The starting design was a nanobody that sat against a largely helical stretch of its target, the CopG domain DNA-binding protein from Brachyspira. Every structure and binding outcome described here came from computational modelling, and none was measured.

Target sequence: MVLELPSTLKKNIENIAKEKNISESKLIENAIIEYLEDYYDYKIILEAEERLKKGEELYSIDEVKKDLNIK

Starting nanobody, numbered sequentially along the chain: QVQLQESGGGLVQPGGSLRLSCAASGSVLSNNIVGWYRQDPGKGRELVALILSSGRTNYAGSVKGRFTISRDNAKNTVYLEMSSLKPEDTAVYYCNAAVRISGYTARFFWGQGTQVTVSS

The binder's I33, in CDR1, packed on target D41, I44 and I45. In CDR2, L50 and L52 lay against the same helix, while S53, S54 and R56 made polar contacts with target D38 and D41. CDR3 stretched from target Y40 to I61 and K65, and framework residues Y37 and L47 met target L52 and E49. This design was the first reference, and only an improved mutant replaced a reference.

Binding computed for Y104L was essentially unaltered. The CDR3 tyrosine had packed on target Y40, and leucine reached both Y40 and K43, suggesting that the ring was dispensable. The reference stayed.

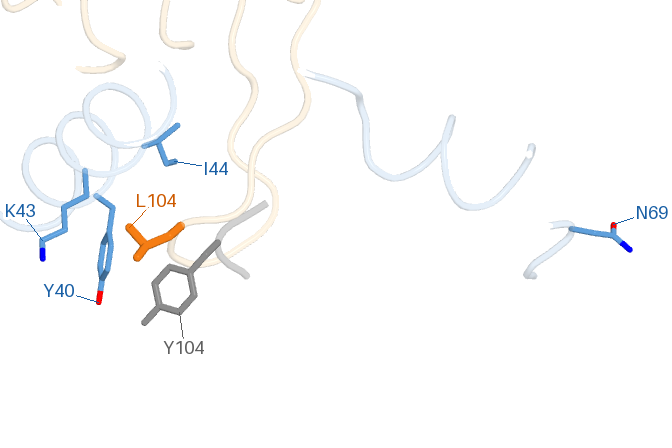
Y104L near target Y40, K43 and I44, with the old side chain gray, the new one orange and target residues blue. The close-ups each come from a single predicted structure, whose polar contacts are dashed; the text goes by what most predictions agree on, which may be fewer bonds.

Relative to the reference, I33Y+L52N was predicted to weaken the interaction. The mutant could not be placed reliably on the target. Binder I33 and L52 had flanked target D41, and either a bulky ring or a polar amide may have spoiled that fit.

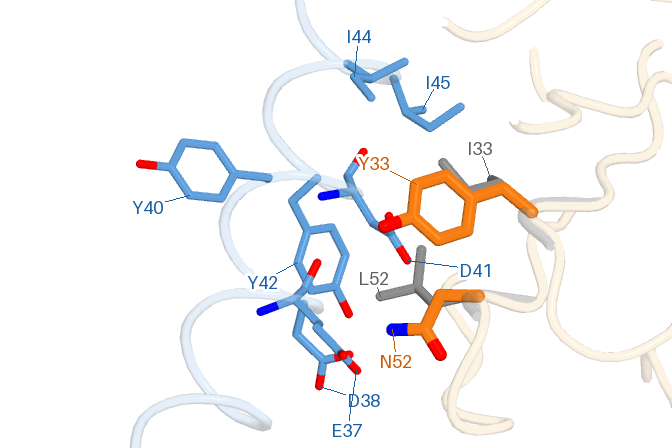
I33Y+L52N overlaid on the earlier pose, near target D38, D41, Y42, I44 and I45.

Predicted binding improved with S54R. The CDR2 serine had hydrogen-bonded to target D38, whereas arginine packed on E34 and E37 and formed salt bridges with E34 and D38. A long, positive side chain evidently suited this acidic patch, and the mutant became the reference.

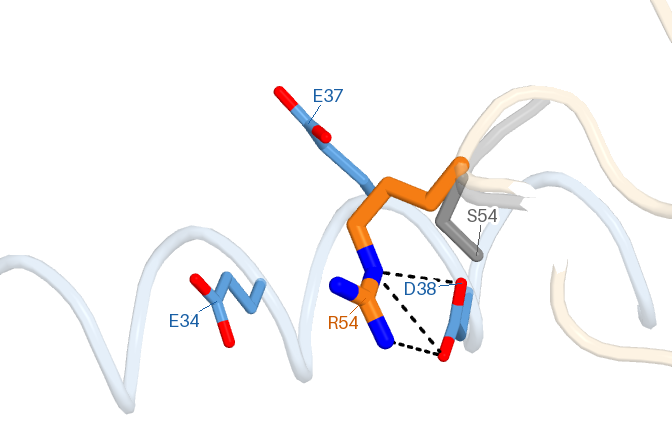
S54R beside target E34, E37 and D38, with the old binder overlaid on the new pose.

Tighter binding was computed for N58D+G103P+Y104L, and all three mutations were carried forward. In CDR2, D58 hydrogen-bonded to target Y42, which asparagine had only grazed, and binder R56 exchanged its salt bridge with D38 for a hydrogen bond to Y42. In CDR3, proline packed on target Y40, where glycine had made no lasting contact, and L104 retained Y40 and K43. Since Y104L alone had been neutral, the gain probably involved one or both of the others.

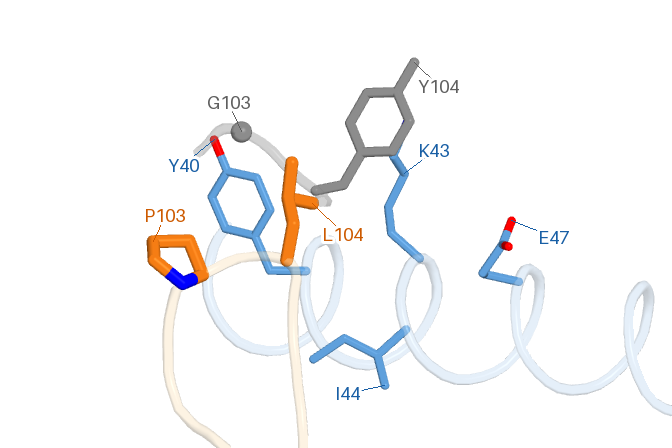
G103P+Y104L near target Y40, K43, I44 and E47.

Against this reference, L50R+R56Y+F108M made the modelled interaction far weaker and left no reliable pose. Binder L50 had packed on target Y42 and I45, R56 had hydrogen-bonded to Y42, and F108 had rested on A48 and L58. A charge on the nonpolar patch was a plausible cause, but the three effects could not be separated.

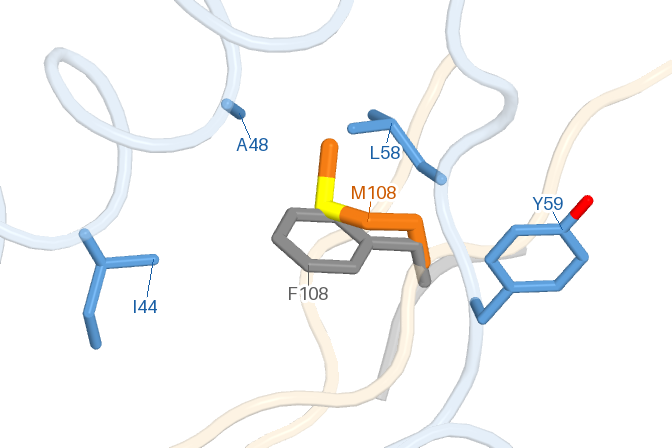
F108M overlaid on the earlier pose, near target I44, A48, L58 and Y59.

Predicted binding held steady with S30I+P103L+L104T, which was not retained. Position 30, in CDR1, had no stable contact before or after. L103 and T104 both packed on target Y40, the K43 contact lapsed, and binder W110 gained one with target L52. This part of CDR3 appeared permissive.

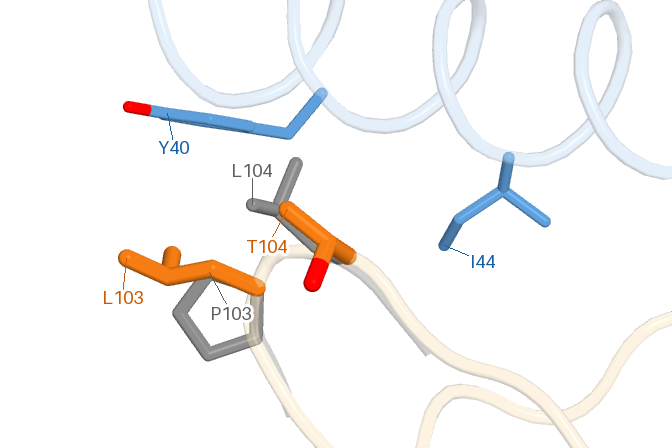
P103L+L104T near target Y40 and I44, with the old binder overlaid on the new pose.

The computed binding of L52Y was weaker. The binder's leucine had packed on target D38, D41 and Y42, but tyrosine lay on D41 and I45, and binder L50 and R56 also lost their hold on Y42. The ring was probably too large for the site and disturbed its neighbours.

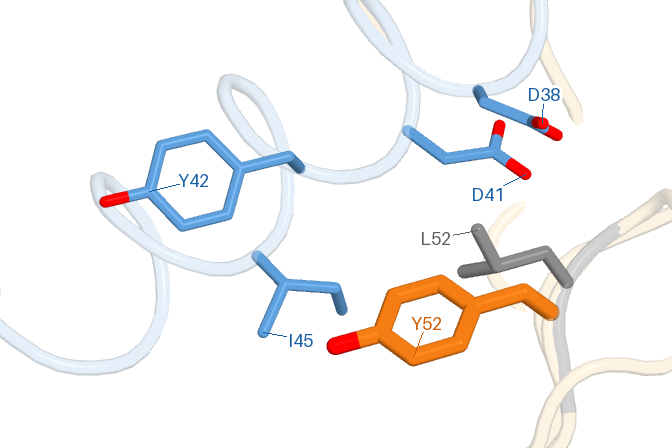
L52Y among target D38, D41, Y42 and I45.

Compared with the reference, R100K+R107G strengthened the predicted interaction and took its place. Lysine preserved the salt bridge with target D41 and packed on I44 instead of Y40. Position 107 made only glancing contacts before and after, but binder V99 now packed on target I61, and F108 formed a backbone-to-backbone hydrogen bond with Y59. Removing the side chain at 107 may have let CDR3 settle closer, although neither mutation was tested alone.

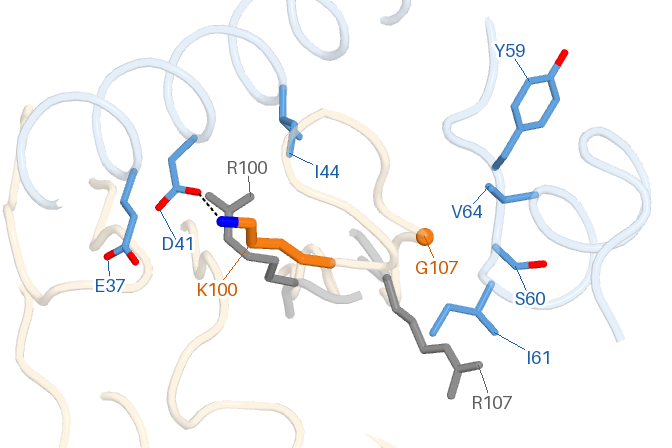
R100K+R107G near target D41, I44, Y59, S60, I61 and V64.

Modelled binding improved with I101Y+F109S, giving a new reference. Binder I101 had packed on target I61 and V64, whereas tyrosine covered V64, K65, L68 and I70, a mostly nonpolar surface suited to a broad ring. Serine largely gave up the phenylalanine's contact with I61, but binder V2 packed there and F108 added a backbone hydrogen bond to it. The gain could be assigned only to the pair.

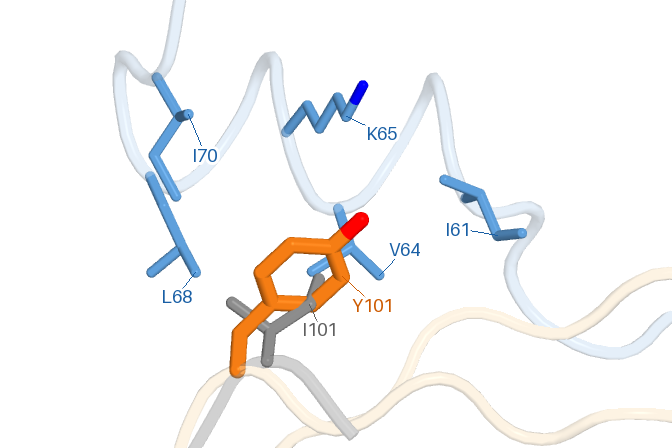
I101Y against target I61, V64, K65, L68 and I70.

For the reversion L104Y, computed binding was about the same, and leucine was kept. Tyrosine packed on target Y40 without K43, while binder Y101 picked up I61. Again, the two side chains seemed interchangeable.

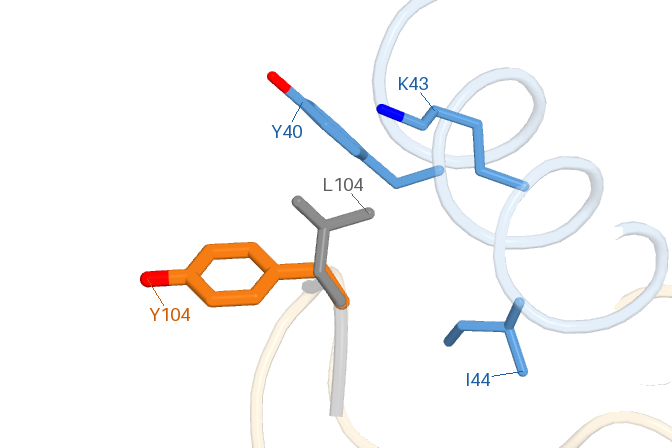
L104Y near target Y40, K43 and I44.

Relative to the reference, S30I+L104I made the predicted interaction neither stronger nor weaker, and it was set aside. Position 30 still lacked a steady contact, and I104 touched target Y40 but not K43, implying that the K43 contact mattered little.

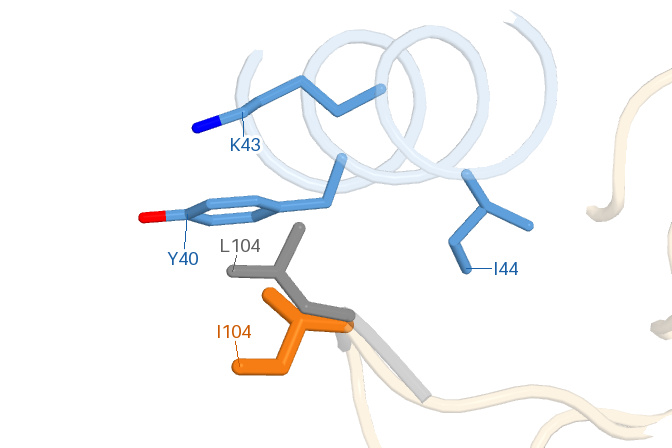
L104I near target Y40, K43 and I44.

Predicted binding worsened with L104Y+G107E. Y104 kept only its contact with target Y40, and the glutamate merely brushed Y59 and S60. Binder F108 gained target I44, but V2 and V99 lost I61, and Y101 lost K65. Because L104Y alone had been neutral, the loss of glycine was the likelier cause.

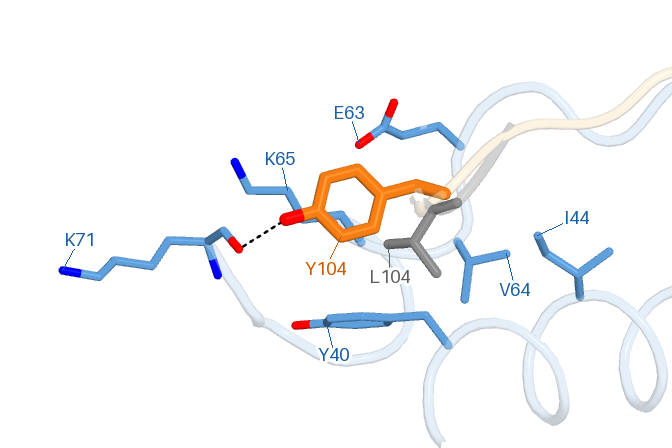
L104Y with target Y40, I44, V64 and K65, the old binder overlaid on the new pose.

Far weaker binding was computed for I33K+T105R, which had no dependable pose. Binder I33 had packed on target D41, I44 and I45, while T105, in CDR3, had skimmed I44, V64 and L68. Both mutations brought charge to largely hydrophobic surroundings, and either could have been responsible.

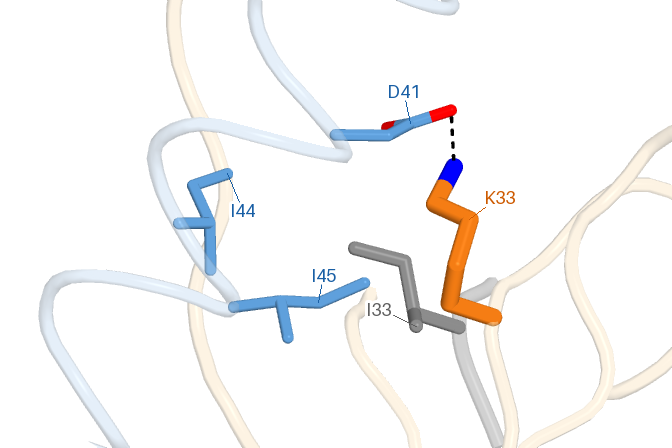
I33K near target D41, I44 and I45.

Set against the reference, L52F+P103D+F108N greatly weakened the predicted interaction, and its placement was uncertain. The binder's L52, where tyrosine had already fared poorly, again became a ring. Polar residues also replaced the proline on target Y40 and the phenylalanine on A48 and L58. Crowding and lost hydrophobic packing could both have contributed.

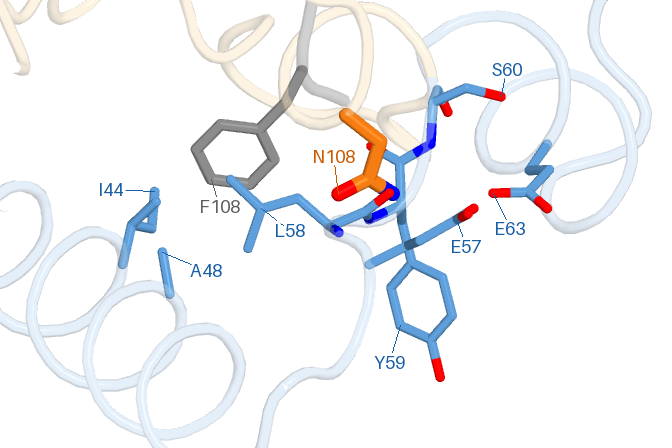
F108N overlaid on the earlier pose, near target I44, A48, L58 and Y59.

Modelled binding worsened sharply with L52P+R54F, again without a trustworthy pose. Proline removed the leucine that packed on target D38, D41 and Y42 and may have distorted CDR2. Phenylalanine could not form the salt bridges that R54 now made with E34 and E37.

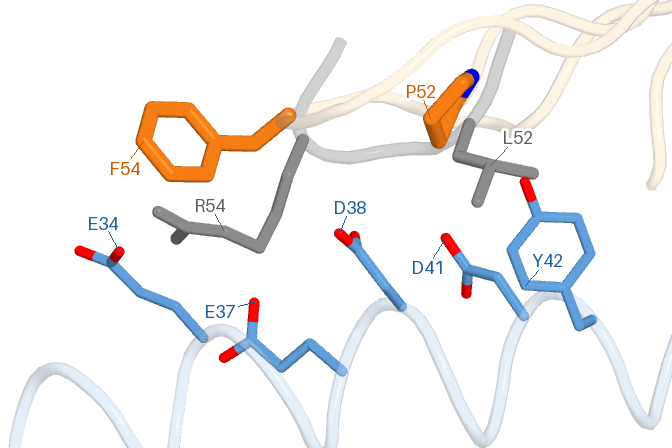
L52P+R54F overlaid on the earlier pose, near target E34, E37, D38, D41 and Y42.

The binding computed for G107Q was weaker. Glycine had lain lightly against target Y59, S60, I61 and V64, whereas glutamine only grazed D62. Binder F108 gained I44, but V2 and V99 lost I61, and Y101 lost V64. This uncharged side chain behaved much like glutamate, suggesting that bulk or lost backbone flexibility mattered more than charge.

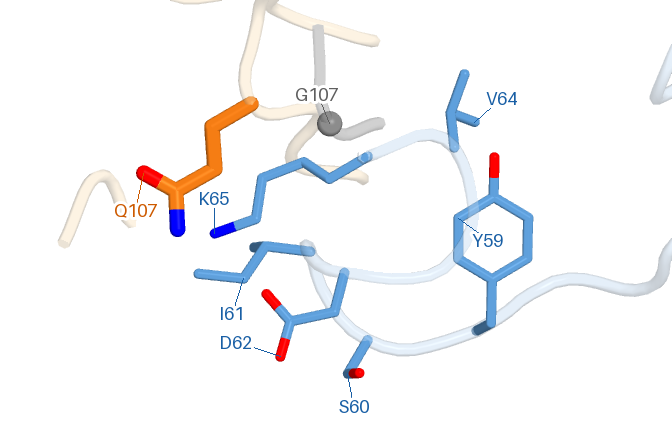
G107Q near target Y59, S60, I61, D62, V64 and K65.

The best design therefore carried S54R+N58D+R100K+I101Y+G103P+Y104L+R107G+F109S. It was predicted to bind far better than the start, with moderate confidence in its modelled interface.

Final sequence: QVQLQESGGGLVQPGGSLRLSCAASGSVLSNNIVGWYRQDPGKGRELVALILSRGRTDYAGSVKGRFTISRDNAKNTVYLEMSSLKPEDTAVYYCNAAVKYSPLTAGFSWGQGTQVTVSS

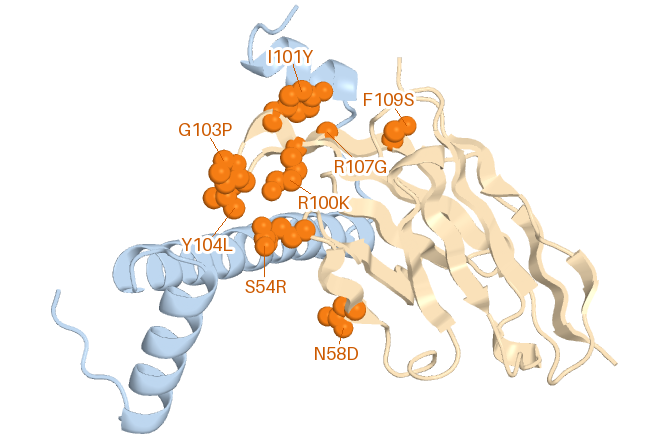
The final complex, with the target pale blue, the binder pale orange and side chains that differ from the start as orange spheres.

For this target, the predictions favored an aliphatic core of binder I33, L50 and L52 on the helix from D38 to I45, with F108 on target A48 and L58. Around that core, they favored positive side chains facing the acidic residues, R54 at E34 and E37 and K100 at D41, along with hydrogen bonds from S53 to D41 and from R56 and D58 to Y42. The best design also placed a broad aromatic at 101 over target V64, L68 and I70, with glycine at 107 and serine at 109, where the CDR3 backbone paired with target Y59 and I61. Several of these preferences rested on combined mutations. Position 104 accepted varied uncharged side chains, and the changes tried at 30 and from proline to leucine at 103 appeared tolerated. The predictions argued against replacing the binder's L52, putting glutamate or glutamine at 107, and introducing charged or polar residues into the hydrophobic core.